Designing a nanobody against a DUF493 domain-containing protein

How can a binder cover greasy side chains when charged ones lie close beside them? Nonpolar groups gain from being hidden from water, while charges are costly to bury without a partner. This site on a DUF493 domain-containing protein from a Pseudomonadota bacterium presents both, with leucine, valine and tyrosine set among lysine, arginine and glutamate.

Target sequence: MQPPRIEFPADYPVKVVARTRATLRLEVDAVFERHFGPLPADGVSERLSAQGQYTSLTYVPRVEREEQLRALHAELVAMEGVMLVL

Starting nanobody: QVQLQESGGGLVQPGGSLRLSCAASGLTDSIEAMGWFRQAPGKEREFVAMILSIGGLMDYADSVKGRFTISRDNGKNTVYLQMDSLKPEDTAVYYCAAIDDDDDSVDPLKAWASWGQGTQVTVSS

The predicted pose of the binder on its target:
């Protein structure tokens, strides 16, 4: 398996799965804004698990450099309640 | 479908090292992430480490940070877990797992769609 090659800049989907909480969207929005600036309001997809225990948020930031993804990922995986970052 | 085969388990003394391997076969182009979980007797299966296909981004459980390293062999569908400074508490069956790109699940445990059979690691003096 070869890792896929991305040429930057690219609009790169990032999926965050976390335990559901009332502040989750605001907290994750803030992380993405710190790394990429404001994102389009309709550019975030939110889904709940069948019983509402988990929330999946998908953002599509414009990534200029690989280091931006690495820094974003490191902050997201360190957030309380985040289960998976893809 | 993706099939996963672990190897490299065994008996090792505290402070020792082991390297686990996980070879993937089948529809491997669809793999978004590979990782390791472990299950000790009487306990629930727990996350150990993972590596994304894109960018090679890695995540570790707090209990193994600084001691375990996940890596991938470029040009092969094989992921490794280098385990250093092993403790008796690391004794478990270690499972390789994979997330593929048709994962629509919001439940993080269901995202791991493919699993190996497991390899025993025993850390004993």
């Amino acid at each position: 398996m070869q890792p896929p090659r991305i040429e930057f800049p690219a609009d790169y989907p990032v999926k965050v799965v976390a335990r559901t909480r009332a502040t989750l969207r605001l907290e994750v929005d803030a992380v993405f804004e710190r790394h990429f600036g404001p994102l389009p309001a309709d550019g975030v997809s939110e889904r709940l698990s069948a019983q509402g225990q988990y929330t999946s948020l998908t953002y599509v930031p414009r990534v200029e450099r690989e280091e931006q993804l690495r820094a974003l990922h490191a902050e997201l995986v360190a957030m309380e309640g985040v289960m998976l970052v893809l | 479908q993706v099939q996963l085969q672990e190897s490299g388990g065994g008996l090792v003394q505290p402070g020792g090292s082991l390297r686990l391997s996980c070879a993937a076969s089948g529809l491997t182009d669809s793999i978004e992430a590979m990782g390791w979980f472990r299950q000790a007797p009487g306990k629930e299966r727990e996350f150990v480490a993972m590596i994304l296909s894109i960018g090679g981004l890695m995540d570790y459980a707090d209990s193994v940070k600084g001691r375990f390293t996940i890596s991938r062999d470029n040009g092969k569908n094989t992921v490794y877990l280098q385990m250093d400074s092993l403790k008796p508490e690391d004794t478990a069956v270690y499972y390789c797992a994979a997330i593929d790109d048709d994962d629509d699940s919001v439940d993080p445990l269901k995202a791991w769609a493919s699993w190996g059979q497991g390899t025993q690691v025993t850390v004993s003096s």

The structures and binding effects described here come from computation, so they are plausible estimates rather than measurements. Residues are numbered sequentially along each chain, without an antibody numbering scheme, and CDR1, CDR2 and CDR3 are the nanobody's variable loops. Each step modifies the running best, initially the starting design, and a change is carried forward only if it ranks higher.

Step 1. The binder's Val106, in CDR3, nestles against the target's Arg47, Leu48, Ser49, Tyr54, Thr55 and Ser56. What does changing Val106 to Gln do? Prediction: The variant ranks lower. Glutamine keeps only Arg47, Ser49 and Ser56, and the binder's Asp104 loses its backbone hydrogen bond to target Arg47. A compact nonpolar side chain probably fits against these strands better than a longer polar one.

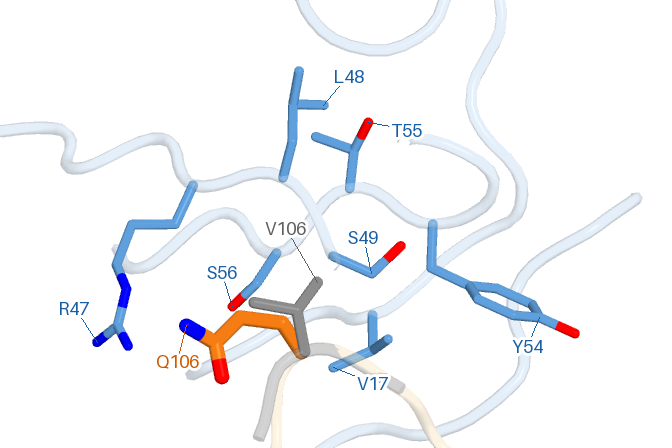
Val106 to Gln, with the old side chain in gray, the new one in orange and target residues, including Arg47, Tyr54 and Ser56, in blue. These views use one predicted model apiece and draw its polar contacts as dashes; some don't hold up in repeat predictions, and the text doesn't count them.

Step 2. Met58 in CDR2 only grazes the target's His73. Does adding a charge, with Met58 to Lys, matter? Prediction: The ranking is about the same, so methionine stays. Lysine grazes His73 too, which suggests that this position contributes little to the interface.

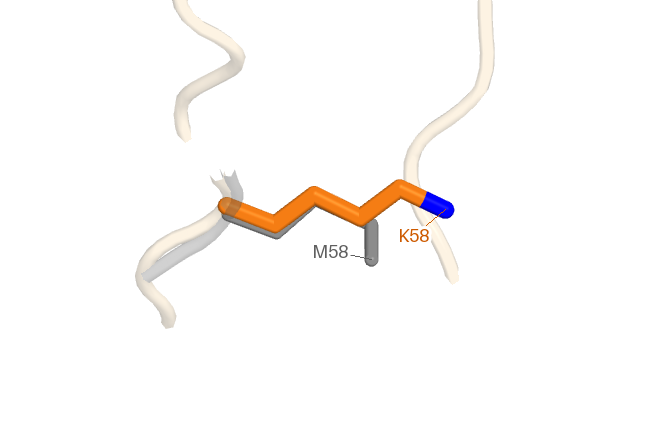
Met58 to Lys, with no target residue near enough to draw.

Step 3. In CDR3, Asp104 makes a backbone hydrogen bond to target Arg47, and Ser105 lightly brushes target Lys15. What follows from Asp104 to Glu together with Ser105 to Arg? Prediction: The pair is predicted to bind worse. Glu104 has no consistent contact and Arg105 still only brushes Lys15, although the binder's Gly55 gains a backbone hydrogen bond to target Arg70. The lost bond or the positive charge placed near a lysine could be responsible, but the two changes cannot be separated.

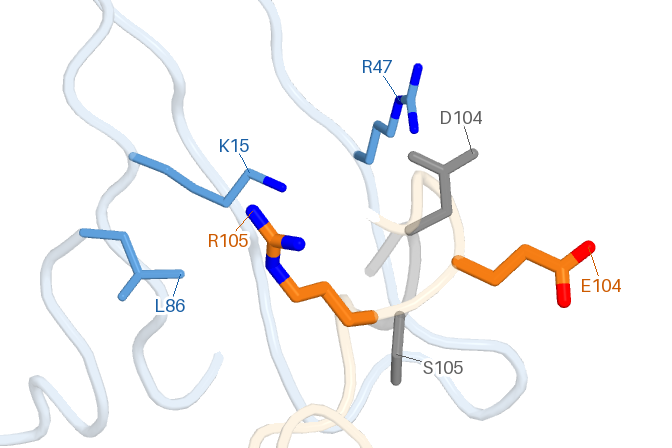
Asp104 to Glu and Ser105 to Arg, with target Lys15, Arg47 and Leu86.

Step 4. The binder's Val106 lies on the strands around target Arg47 and Tyr54, while its CDR3 neighbor Pro108 rests on target Val17, Tyr54 and Met83. How do Val106 to Ile and Pro108 to Leu fare together? Prediction: They rank far lower, and the nanobody can no longer be placed reliably on the target. Both changes add bulk, and one removes proline's restraint on the backbone, so crowding or a looser loop are plausible causes.

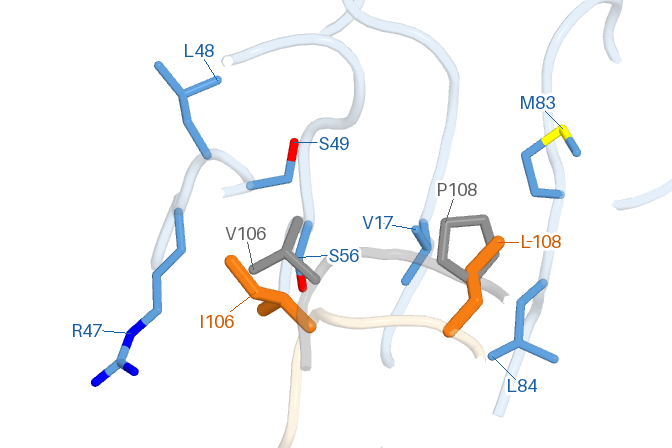
Val106 to Ile and Pro108 to Leu, with target residues including Val17, Arg47 and Met83.

Step 5. Asp59 in CDR2 leans against Val77 on a target helix. What is the effect of Asp59 to Gly? Prediction: Modelled binding is far worse, with no dependable bound arrangement. Glycine has no side chain to meet Val77 and makes the backbone more flexible, either of which might unsettle this part of the interface.

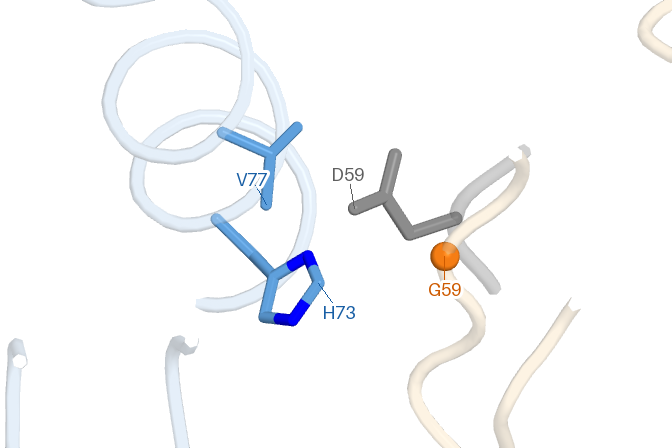
Asp59 to Gly, with target His73 and Val77.

Step 6. Ser53 in CDR2 makes glancing contact with the target's Pro3 and Pro4. What happens with a large aromatic ring there, through Ser53 to Trp? Prediction: The design ranks about level with the running best, and serine stays. Tryptophan hardly engages the prolines either. The binder's Arg72 gains contact with target Pro4 while its Asp104 loses the backbone hydrogen bond to target Arg47, so gain and loss may cancel.

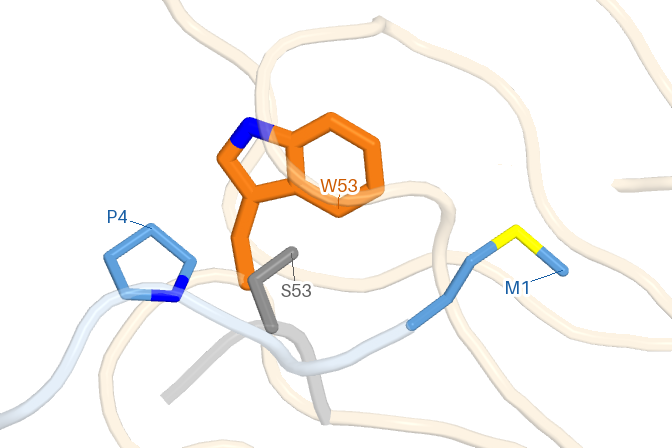
Ser53 to Trp, with target Met1 and Pro4.

Step 7. Thr28 in CDR1 has no lasting contact with the target. Does Thr28 to Ile shift the ranking? Prediction: It makes no appreciable difference and is not kept. Isoleucine finds no steady partner either, so its extra nonpolar surface presumably goes unused.

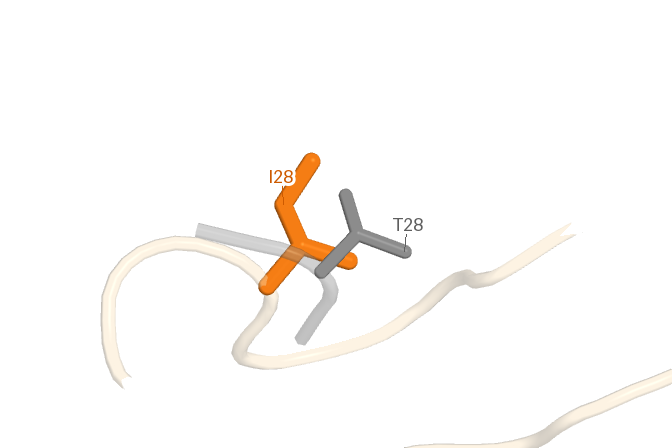
Thr28 to Ile, with no target residue within drawing distance.

Step 8. The binder's Val106 touches both polar and nonpolar target residues, among them Arg47, Leu48, Tyr54 and Ser56. How does the site respond to Val106 to Lys? Prediction: The design is expected to bind far worse, and its position on the target becomes uncertain. Lysine, like glutamine, is long and polar at the tip, and it also brings a positive charge near Arg47, which may explain the larger penalty.

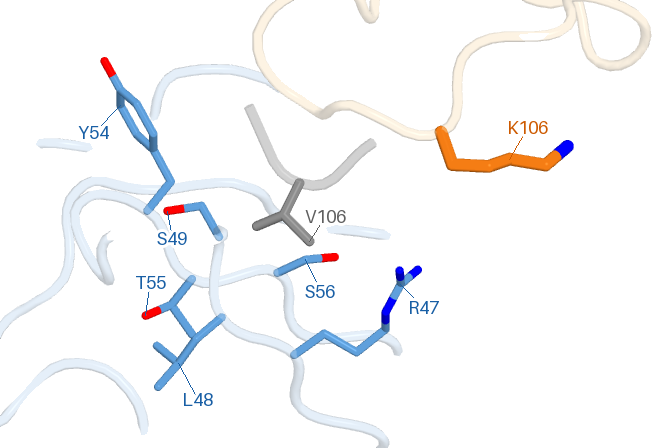
Val106 to Lys, laid onto the earlier design's pose, with target residues including Arg47, Leu48 and Tyr54.

Step 9. Ala33 in CDR1 just reaches Leu86, the last residue of the target chain. What comes of Ala33 to Pro? Prediction: This one ranks lower. Proline's contact with Leu86 is equally faint, while the binder's Gly55 gains a backbone hydrogen bond to target Arg70 and its Asp104 settles against target Arg47. These contacts do not explain the decline; proline may strain the nanobody's own backbone.

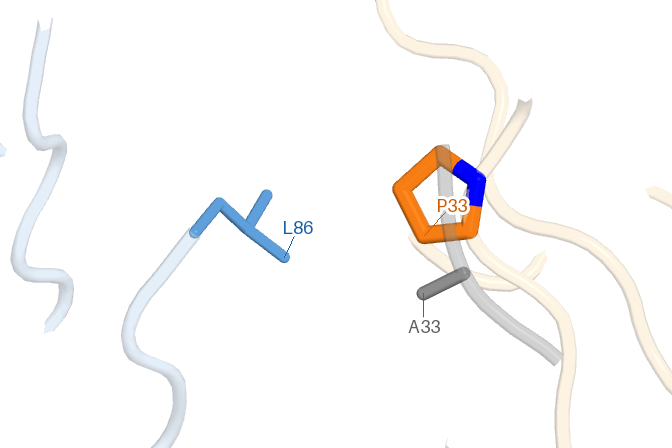
Ala33 to Pro, with target Leu86.

Step 10. Leu52 in CDR2 sits against target Leu86. What does the smaller, more polar side chain of Leu52 to Thr do? Prediction: Computed binding is essentially unchanged, and leucine stays. Threonine still meets Leu86, the binder's Ile54 gains a backbone hydrogen bond to target Tyr12, and its Leu57 reaches target Leu69. These adjustments may offset the loss of nonpolar surface.

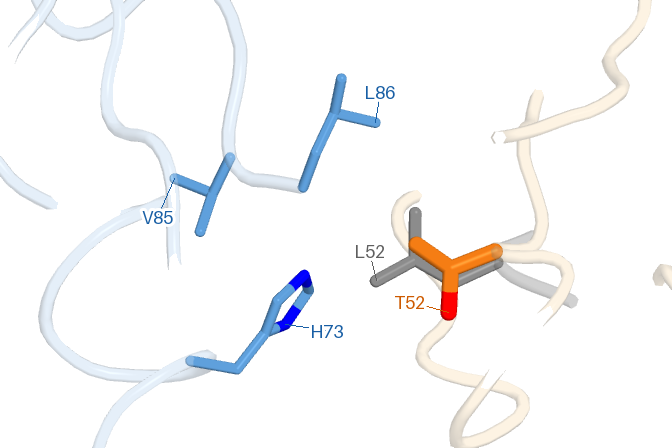
Leu52 to Thr, with target His73, Val85 and Leu86.

Step 11. Ile54 in CDR2 contacts the target's loop residues Ile6 and Tyr12. What if it is shortened by a carbon, with Ile54 to Val? Prediction: The variant ranks higher and becomes the running best. Valine keeps both partners and adds target Pro4. Backbone hydrogen bonds appear from binder Gly55 to target Arg70 and from binder Ser105 to target Lys15, and binder Leu57 meets target Leu69. The smaller side chain may let the nanobody seat more closely.

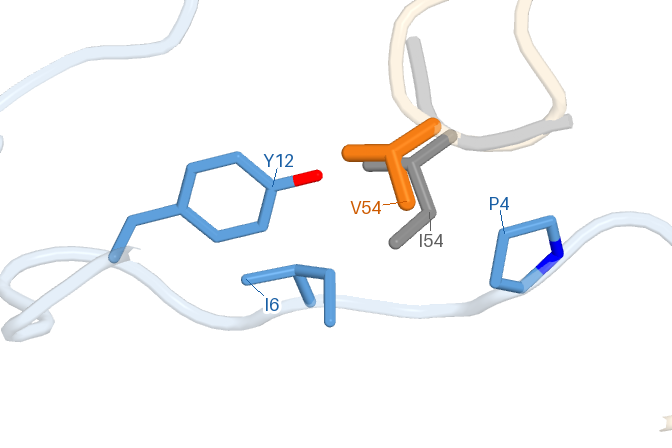
Ile54 to Val, with target Pro4, Ile6 and Tyr12.

Step 12. Asp29 in CDR1 has no regular partner on the target. Does removing its charge, with Asp29 to Thr, have an effect? Prediction: The ranking holds roughly steady, and aspartate stays. Threonine also lacks a partner, and the binder's framework residue Asn77 loses contact with target Met1, apparently at little cost.

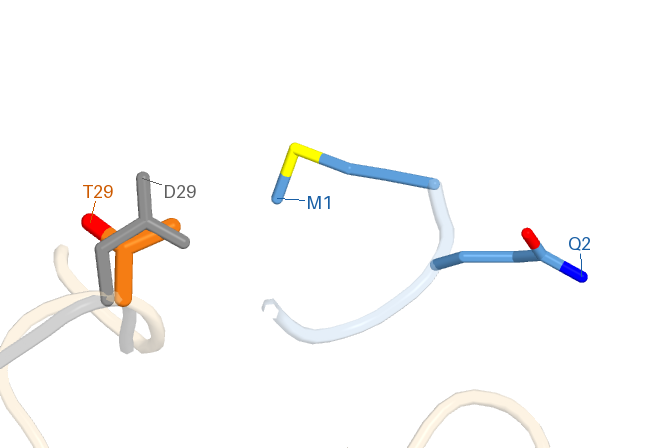
Asp29 to Thr, with target Met1 and Gln2.

Step 13. The binder's Pro108 rests on the nonpolar patch of target Val17, Tyr54 and Met83. What does Pro108 to Leu do by itself? Prediction: It ranks far lower, and no trustworthy complex emerges. Leucine is nonpolar too, so proline's compact ring or its hold on the loop's shape is probably what counts. This change could account for step 4, leaving the effect of isoleucine at binder position 106 unknown.

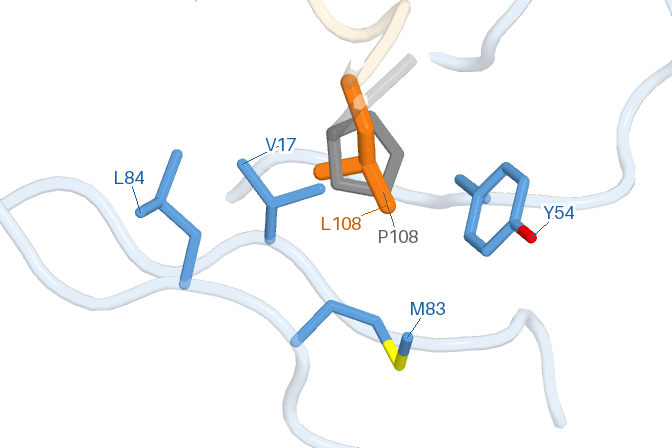
Pro108 to Leu, with target Val17, Tyr54, Met83 and Leu84.

Step 14. Met34 in CDR1 makes no consistent contact with the target. Where does Met34 to Val leave the design? Prediction: It is predicted to bind better and takes over as the running best. Valine only skims target Met1, and binder Leu57 loses contact with target Leu69, so the contacts do not explain the gain. This position usually points into a nanobody's core, and the change may act by repositioning the loop.

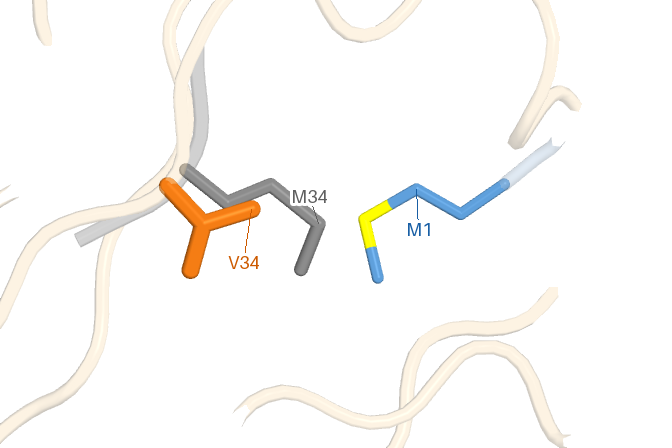
Met34 to Val, with target Met1.

Step 15. Ile99 in CDR3 spans Leu84 and Leu86 on the target's last strand. How does Ile99 to Thr compare? Prediction: It falls far lower in the ranking. Threonine keeps only Leu86, and although binder Trp112 now meets Leu84, target Lys15 loses both a salt bridge with binder Asp103 and the backbone hydrogen bond with binder Ser105. Isoleucine likely covers the leucines while also holding CDR3 in place for those polar contacts.

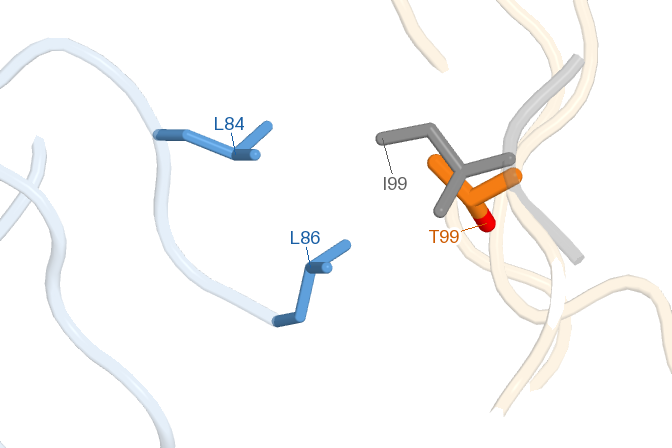
Ile99 to Thr, with target Leu84 and Leu86.

Step 16. Glu32 in CDR1 lies against target Leu86, and Gly55 in CDR2 makes a backbone hydrogen bond to target Arg70. What results from Glu32 to Ile combined with Gly55 to Leu? Prediction: The pair ranks higher, and both changes enter the running best. Ile32 scarcely reaches Leu86, whereas Leu55 keeps the hydrogen bond and lies along the target's helix at Glu66, Leu69 and Arg70. Leucine plausibly covers Leu69 and the carbon stems of its charged neighbors, but removing a charge beside Leu86 could also help, and neither change is tested alone.

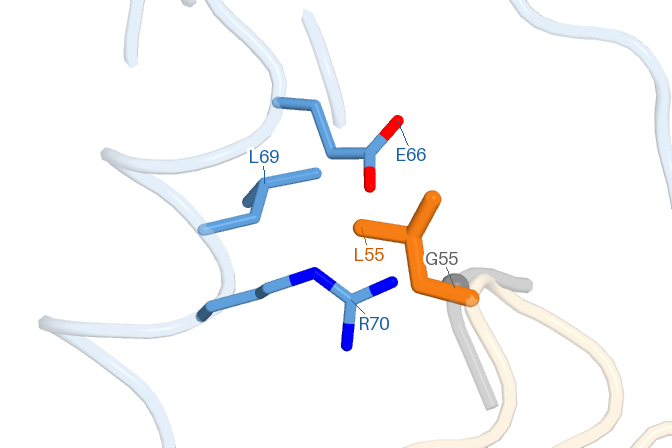
Gly55 to Leu, with target Glu66, Leu69 and Arg70.

Step 17. In CDR2, Leu52 contacts target Leu86, and Leu57 lies across target Arg70 and His73. What do Leu52 to Arg and Leu57 to Ala do together? Prediction: They are predicted to bind far worse. Arg52 trades the Leu86 contact for a hydrogen bond to the backbone of target Val85, Ala57 retains only a slight touch on His73, and binder Val54 regains contact with target Ile6. The gains probably cannot repay the lost leucine packing, though the blame cannot be divided between the changes.

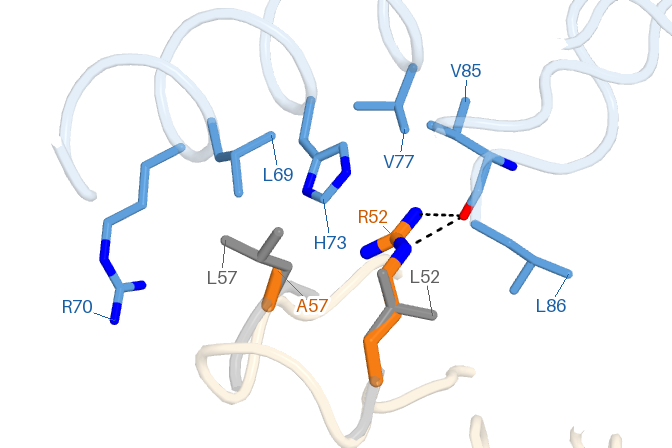
Leu52 to Arg and Leu57 to Ala, with target residues including Arg70, His73, Val85 and Leu86.

Step 18. The binder's Leu52 still rests on target Leu86. Does moving its branch point, with Leu52 to Ile, matter? Prediction: The design ranks lower. Isoleucine keeps Leu86 and binder Val54 picks up target Ile6, but binder Leu55 no longer packs against target Arg70, and framework Val79 loses target Met1. Threonine branches at the same point and is tolerated in step 10, so the cause may be isoleucine's particular bulk or the neighbors that have changed since.

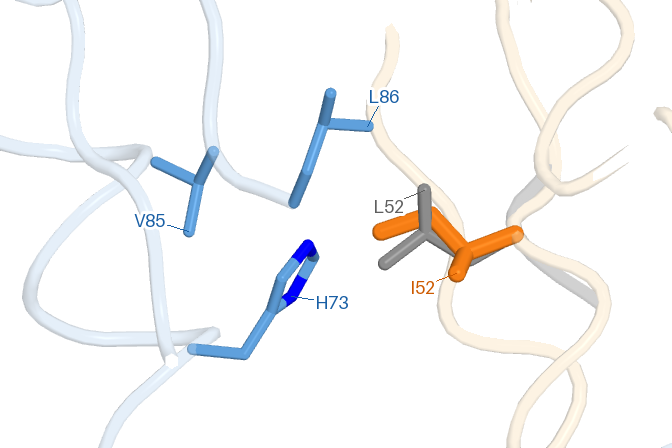
Leu52 to Ile, with target His73, Val85 and Leu86.

The best design overall comes from step 16 and carries Glu32 to Ile, Met34 to Val, Ile54 to Val and Gly55 to Leu. It ranks far higher than the start, and its interface is predicted with confidence.

Final nanobody: QVQLQESGGGLVQPGGSLRLSCAASGLTDSIIAVGWFRQAPGKEREFVAMILSVLGLMDYADSVKGRFTISRDNGKNTVYLQMDSLKPEDTAVYYCAAIDDDDDSVDPLKAWASWGQGTQVTVSS

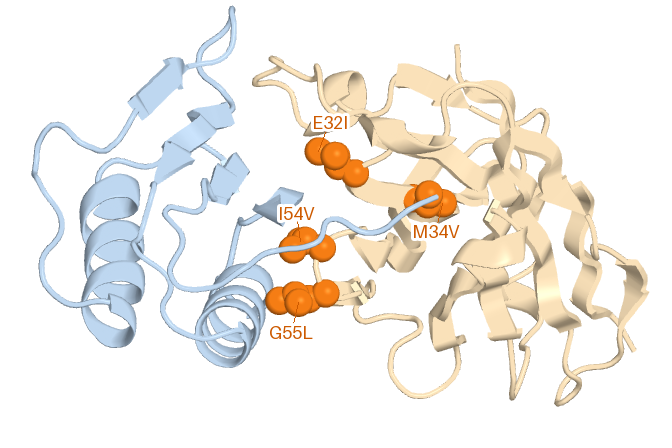
The whole final complex, with the target in pale blue, the binder in pale orange and the side chains that differ from the start as orange spheres.

What, then, does this target want from a binder? On its strands, the predictions favor closely fitted nonpolar side chains. The binder's Met50, Leu52 and Ile99 cover target Leu84 and Leu86, while its Val106 and Pro108 sit around target Tyr54. Polar contacts accompany this packing, with the acidic Asp103 and Asp104 of CDR3 pairing with target Lys15 and Arg47.

Along the target's helix, the predictions favor leucines at binder positions 55 and 57, although each is tested only alongside another change, and they favor keeping Asp59 against target Val77. Valine is preferred at binder position 54, facing target Pro4 and Tyr12, and at position 34, where its effect seems indirect.

The changes to avoid, by the same predictions, are long polar or positive side chains at binder position 106, leucine in place of Pro108, threonine at 99, glycine at 59 and proline at 33. Isoleucine at 52 is also disfavored, as are the pairs Glu104 with Arg105 and Arg52 with Ala57. The changes tried at binder positions 28, 29, 53 and 58, which have little or no target contact when tested, leave predicted binding about where it is.